User: A tyrosine on a target strand lies against both the framework and CDR3 of my nanobody. The target is a DUF1801 domain-containing protein from Planctomycetia.

Target: MVDLDLRKLSAPIEALRPEIKQAYANLDRKWEAIADCLKPVPVAVSYAYFQDEGDFDCLVWQKWNGKKRICIQVNVFKQQSAYGGGDYETTTTPYEEWSAEQRAYMLRHVPGLFEAAEKQTREFIEQTKN

Starting nanobody: QVQLQESGGGLVQPGGSLRLSCAASGSTYWITLRGWYRQPPGKQREWVATIFDNGRINYADSVKGRFAISRDNAKNTVYLQMNDLKPEDTAVYYCNALYNAENSWGQGTQVTVSS

Structure prediction before any mutation:
Amino acid sequence: MVDLDLRKLSAPIEALRPEIKQAYANLDRKWEAIADCLKPVPVAVSYAYFQDEGDFDCLVWQKWNGKKRICIQVNVFKQQSAYGGGDYETTTTPYEEWSAEQRAYMLRHVPGLFEAAEKQTREFIEQTKN
Amino acid sequence: QVQLQESGGGLVQPGGSLRLSCAASGSTYWITLRGWYRQPPGKQREWVATIFDNGRINYADSVKGRFAISRDNAKNTVYLQMNDLKPEDTAVYYCNALYNAENSWGQGTQVTVSS
Repeated sequence: MVDLDLRKLSAPIEALRPEIKQAYANLDRKWEAIADCLKPVPVAVSYAYFQDEGDFDCLVWQKWNGKKRICIQVNVFKQQSAYGGGDYETTTTPYEEWSAEQRAYMLRHVPGLFEAAEKQTREFIEQTKN
Repeated sequence: QVQLQESGGGLVQPGGSLRLSCAASGSTYWITLRGWYRQPPGKQREWVATIFDNGRINYADSVKGRFAISRDNAKNTVYLQMNDLKPEDTAVYYCNALYNAENSWGQGTQVTVSS
């Protein structure tokens, strides 16, 4: 059996620490730039990117702690025995609280968020014409 | 806030059809999705169908191929066309709307499938 030398095995990973730190910083800058592009949008925006039966997750542009932020909104349908029915439990998490992997993954949904933002902004503008 | 009103329920024979309507009023501009749920007698409310603001549609397996969800944006109304109805489709049908993380429900409309 080969002896495990964790220092030797981990040394190439330890050497990557500065690049890992830079990758985190790059992801933060990307998400801040995306948020900057959404600042002109006058309304809250939701883009549903995942569904499993009645459960769904959205990438949202909405007020969070006093400031509009890009967040993941998780919507889980829960049964309520006292009511005889069910309702959604919703959890909202701003991008600053996501893991680095999730920040990278969620970039694929940015086009859908911007498409939703344009549509909802146009609908807002149209309603103001009356 | 969004206010929802279902209509179109009733008594129908097995194999029959009904069309439910869900009219939305109030602040309707930013609705992300609309859906239908049902509560069979003595059972918990269950998901039936969802239509998203981009037009994507999903159905529960038990109704796929028999039910069709659609919308008319000019009337702020979502429909559920129910075909080939079966006794197990008997339930109170509720619509919902998700707006800005807030979920709204209608009061329900009764559908009874019985000979």

Model: That is the target's Tyr88, which touches the binder's Tyr37, Asn103 and Trp105. Numbering is sequential along each chain, with no antibody scheme. All structures and binding changes here are predictions, not measurements. Each variant is compared with the working design, the best so far.

User: What does Y29G/N103D do?

Model: It gives a large predicted loss, with no reliable placement of the binder. Glycine removes the CDR1 ring that met the target's Gln127, and aspartate puts a charge where Asn103 met the target's Tyr88. Either could be responsible.

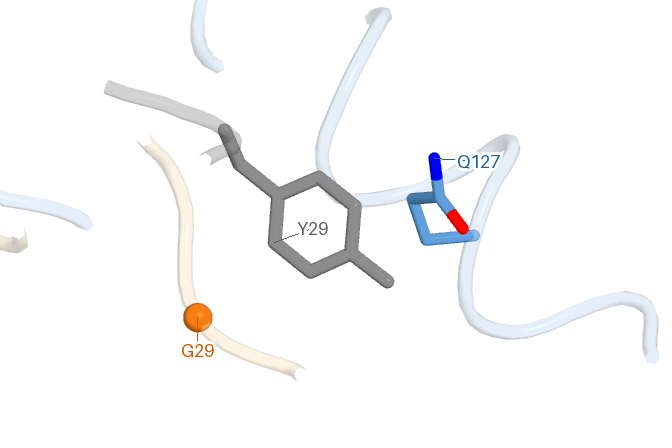
Y29G laid onto the earlier pose near target Gln127, with the old side chain gray, the new orange and target residues blue. These views use one predicted model apiece and draw its polar contacts as dashes; the text counts only contacts that most of the models share.

User: And Y29N/N100K?

Model: This ranks lower, and its binding geometry is uncertain. The binder again loses its ring at 29, while lysine replaces a CDR3 asparagine that only grazed the target's Ala44 and Gln62. Their effects cannot be separated.

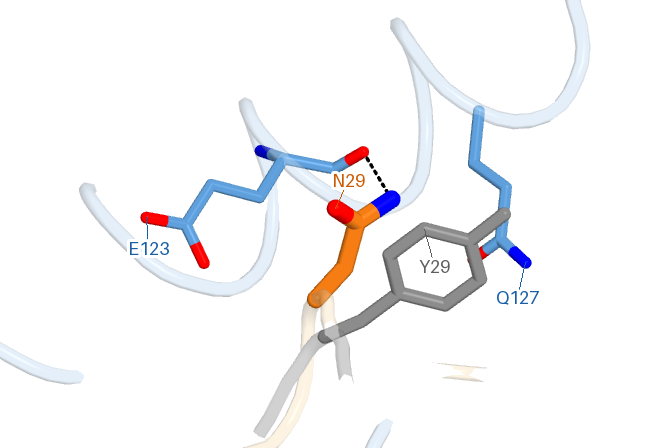
Y29N beside target Glu123 and Gln127.

User: What about D53Y in CDR2?

Model: Predicted binding is reduced, with no dependable model of the complex. The binder's Asp53 used its backbone to hydrogen-bond to the target's Lys119. A bulky ring may not fit there.

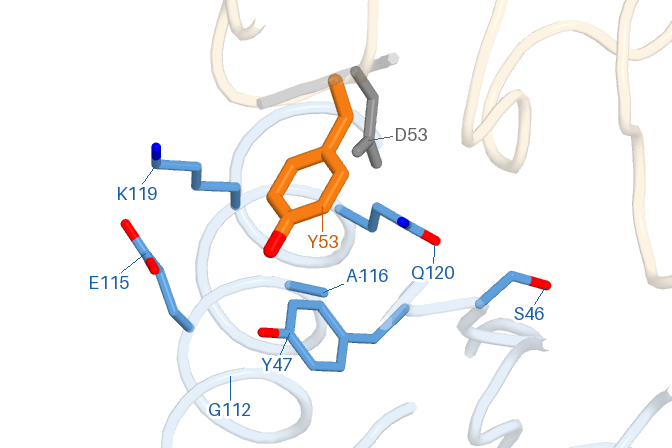
D53Y among target residues including Ser46, Lys119 and Gln120.

User: How does T50A fare?

Model: Predicted binding is essentially unchanged, so the starting design stays. This CDR2 threonine hydrogen-bonded to the target's Gln51, whereas alanine just brushes the target's Glu53. That bond seems dispensable, though neighboring contacts shift too.

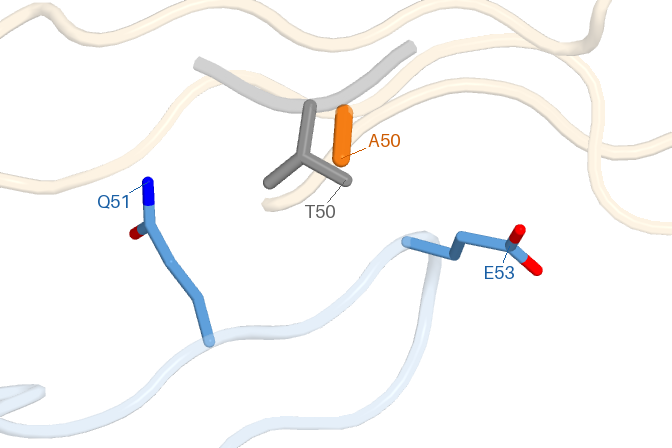
T50A near target Gln51 and Glu53.

User: And T32Q/D53Q/N100I?

Model: The calculation strongly disfavors it and finds no trustworthy arrangement. The binder's Thr32 lay against the target's Ser46, and Asp53 by its Lys119. Longer glutamines might crowd those spots, but the isoleucine at 100 could also contribute.

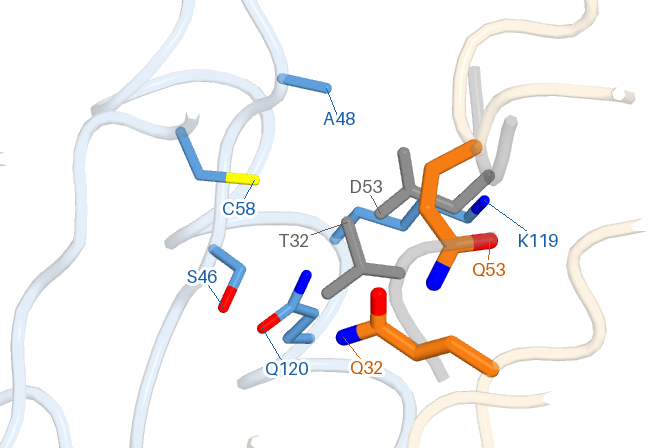
T32Q and D53Q laid onto the earlier pose near target Ser46, Lys119 and Gln120.

User: What happens with T50Y/N103F?

Model: A large predicted gain makes this the working design. Where threonine bonded to the target's Gln51, the binder's Tyr50 lies along Gln51, Glu53 and Gly54 and hydrogen-bonds to the backbone of Glu53 and Asp55. In CDR3, Phe103 keeps the contact with the target's Tyr88 and adds its Phe56 and Asn75. Both rings plausibly cover surface that the smaller residues left open, though their shares are unknown.

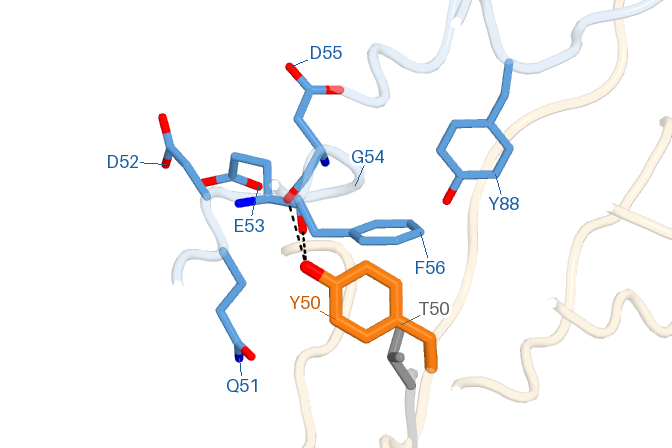
T50Y beside target Gln51, Glu53, Gly54 and Asp55.

User: What about W30S/T32S in CDR1?

Model: It ranks lower. The binder's Trp30, which in the working design rests on the target's Gln120 and Glu123, gives way to a serine bonded to the backbone of target Ala44. Ser32 still touches the target's Ser46. Farther away, the binder's Tyr50 loses its bonds to the target backbone, which may explain the drop.

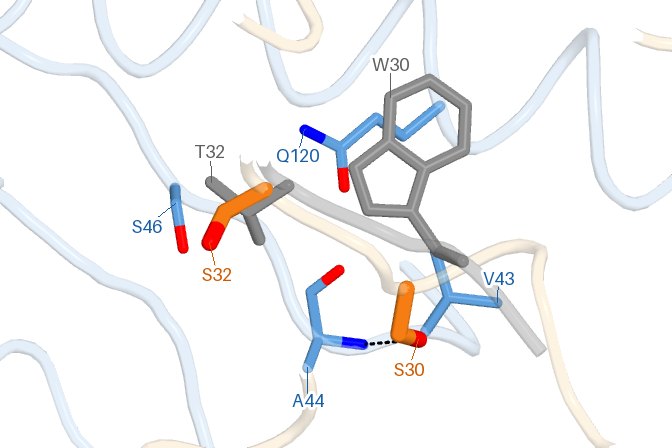
W30S and T32S near target Val43, Ala44, Ser46 and Gln120, with the old binder laid onto the new pose.

User: And W30S/F52L/D53N?

Model: Predicted binding is improved, and all three changes carry forward. The binder's Ser30 again bonds to the backbone of target Ala44, and Leu52 keeps phenylalanine's contacts with target Ala48, Gln51 and Phe56. Asp53 had been only skimming the target's Ser46, but Asn53 hydrogen-bonds to target Ser46, Gln120 and Lys119. An amide can donate bonds that a carboxylate cannot, which may help, although no change is isolated here.

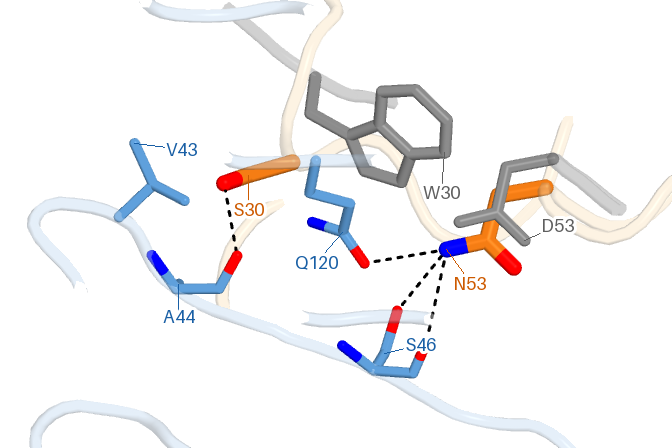
W30S and D53N near target Ala44, Ser46 and Gln120, with the old binder laid onto the new pose.

User: What does Y29F do?

Model: It brings a predicted loss. The binder's Tyr29 now nestles against the target's Val43, Glu123, Phe124 and Gln127, with a backbone bond to Gln120. Phenylalanine retains only Phe124 and Gln127, and the binder's Thr28 loses its bond to Gln127. The hydroxyl may help seat the loop against this partly polar helix.

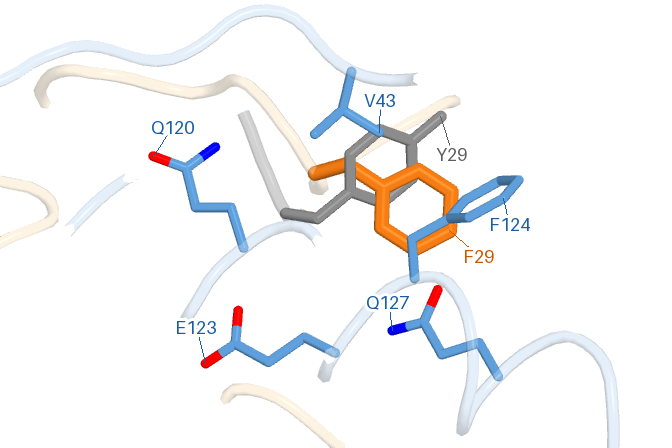
Y29F among target Val43, Gln120, Glu123, Phe124 and Gln127.

User: And L52Y?

Model: This ranks far lower, and the binder's position becomes uncertain. Leu52 sat against the target's Ala48, Gln51 and Phe56. Phenylalanine fitted there earlier, so the trouble may be tyrosine's added length or a buried hydroxyl.

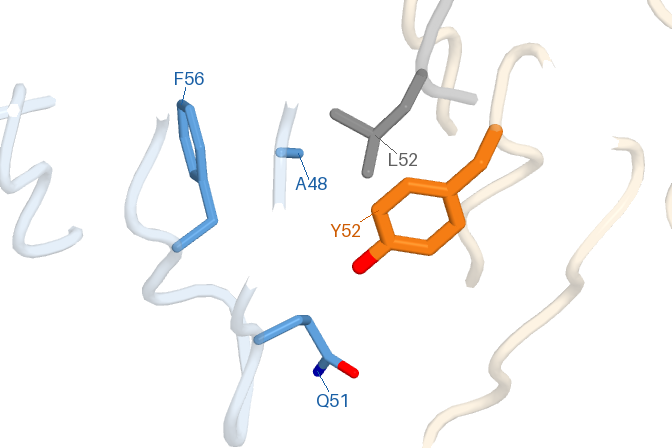
L52Y beside target Ala48, Gln51 and Phe56.

User: How about Y29L/T32V?

Model: Predicted binding is sharply reduced, without a credible docked structure. Leucine removes the binder's ring from the target helix, and valine lacks the hydroxyl of Thr32, which now hydrogen-bonds to the target's Ser46. Given Y29F, position 29 is a reasonable suspect, but valine is not cleared.

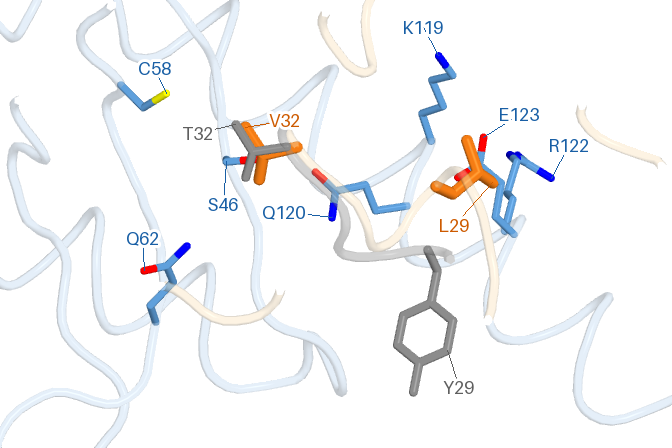
Y29L and T32V laid onto the earlier pose near target Ser46, Gln120 and Glu123.

User: And T32I/N100W/A101Q?

Model: It is strongly disfavored by the calculation. The binder's Ile32 touches target Ser46 without a hydrogen bond. In CDR3, Trp100 and Gln101 turn light contacts into closer ones with target Ala44 and Gln62, respectively. However, the binder's Tyr29, Ser30 and Arg45 lose hydrogen bonds, suggesting that the added bulk displaces it.

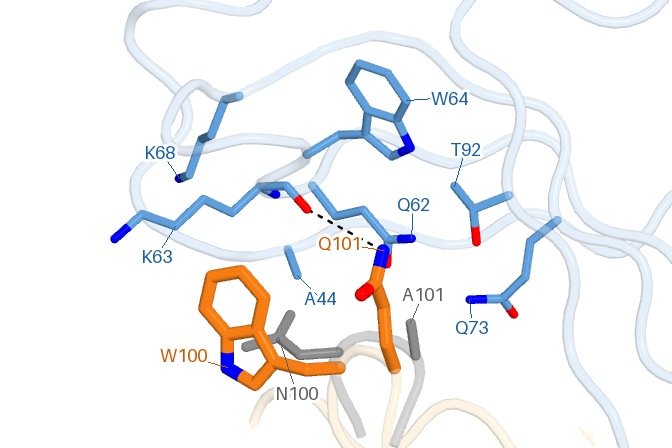
N100W and A101Q near target Ala44, Gln62 and Gln73.

User: What about N100E?

Model: The result is a predicted gain, and this becomes the working design. Asparagine hardly reached the target's Ala44 and Gln62, while the binder's Glu100 settles against both and bonds through its backbone to target Gln73. Its reach and polarity may suit the spot. No salt bridge appears, so a role for charge is unproven.

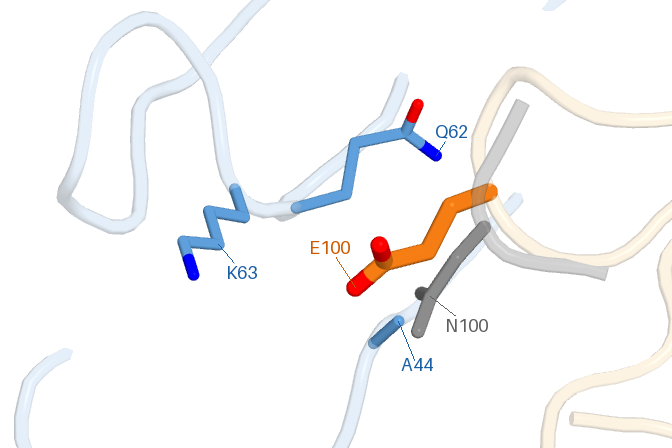
N100E beside target Ala44, Gln62 and Lys63.

User: And N53T?

Model: It ranks lower. The binder's Asn53 bonded to target Ser46, Lys119 and Gln120, whereas threonine makes only glancing contact with Ser46 and Lys119. It is probably too short to bridge strand and helix.

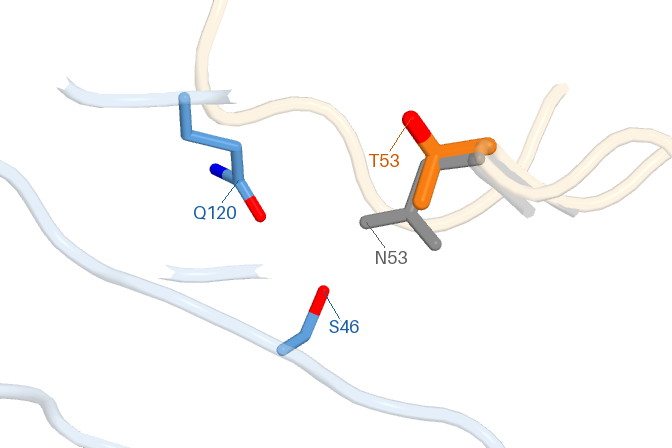
N53T near target Ser46 and Gln120.

User: What does F103N do?

Model: Predicted binding is reduced. The restored asparagine touches the target's Asp87 and Tyr88 and bonds to the Tyr88 backbone, but it gives up target Phe56. This single change suggests that a ring meeting both aromatics is worth more than that polar bond.

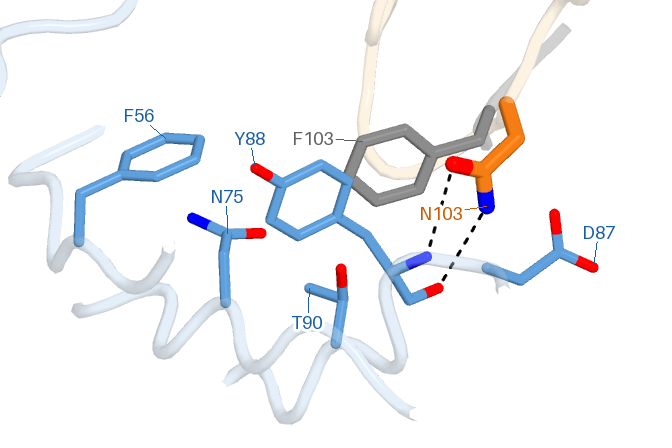
F103N among target Phe56, Asp87 and Tyr88.

User: And S30G/N53D/F103L?

Model: There is a large predicted loss. The binder's Gly30 drops the bond to target Ala44, and Leu103 reaches target Tyr88 but not Phe56. Asp53 gains a salt bridge with the target's Lys119, yet loses the bonds to its Ser46 and Gln120 and sits near its negatively charged Glu123. Any of these could contribute.

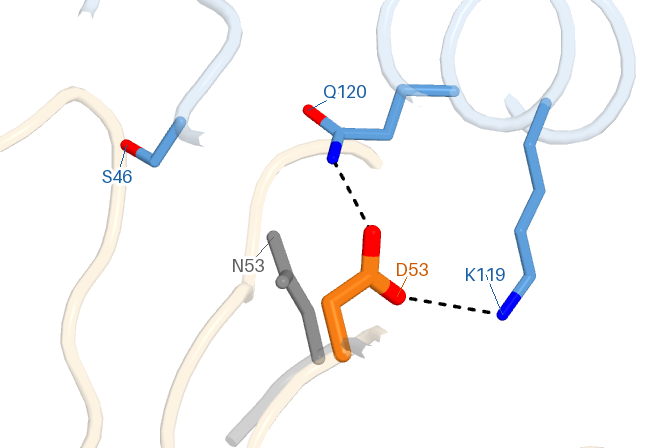
N53D beside target Ser46, Lys119 and Gln120.

User: How does T32A fare?

Model: It ranks about level, so threonine stays. Alanine only brushes the target's Ser46, and the binder loses hydrogen bonds to that serine from both 32 and 53. Those bonds apparently matter little, so a missing hydroxyl is an unlikely explanation for the valine and isoleucine variants.

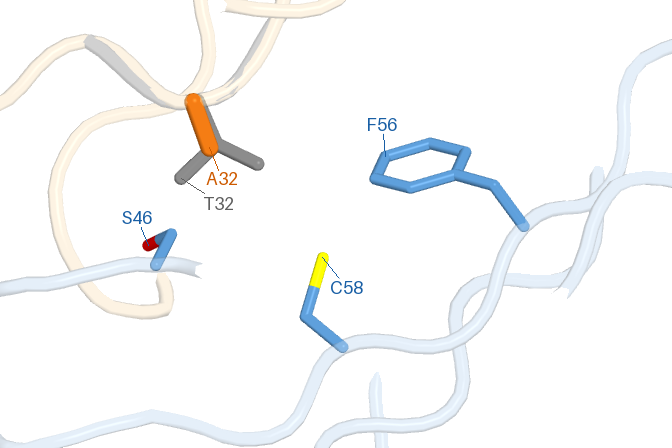
T32A near target Ser46, Phe56 and Cys58.

User: Which design is best overall?

Model: The one carrying W30S/T50Y/F52L/D53N/N100E/N103F ranks far higher than the start, and its interface is modelled with confidence.

Final nanobody: QVQLQESGGGLVQPGGSLRLSCAASGSTYSITLRGWYRQPPGKQREWVAYILNNGRINYADSVKGRFAISRDNAKNTVYLQMNDLKPEDTAVYYCNALYEAEFSWGQGTQVTVSS

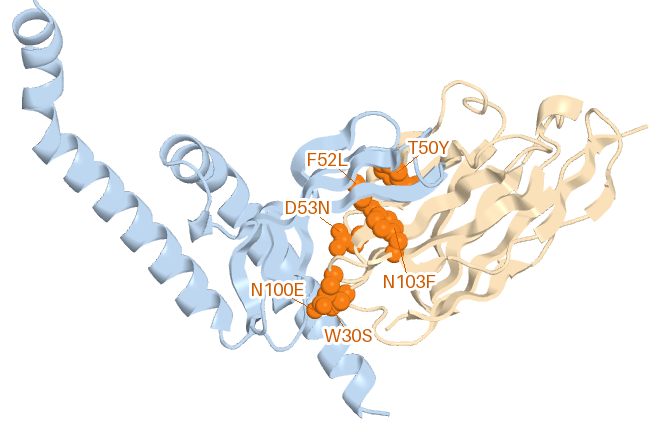
The final complex, with the target pale blue, the binder pale orange and side chains that differ from the start as orange spheres.

User: What does this target want from a binder?

Model: The predictions favor covering its aromatic strand surface and anchoring the edges with polar groups. Binder position 103 suits phenylalanine, spanning target Phe56 and Tyr88, and 29 suits tyrosine against the target helix. Position 53 favors asparagine, linking target Ser46 and Gln120, and 100 favors glutamate by target Ala44 and Gln62.

Tyrosine at 50, serine at 30 and leucine at 52 also fit, though each was adopted alongside other changes. The framework's Tyr37, Arg45, Trp47 and Trp105 contact the target around Phe77 and Tyr88 but are untested.

The calculations argue against tyrosine at 52 or 53, threonine at 53, phenylalanine at 29 and asparagine at 103. Position 32 is probably best kept small, since alanine is tolerated and larger residues appear only in lower-ranking combinations.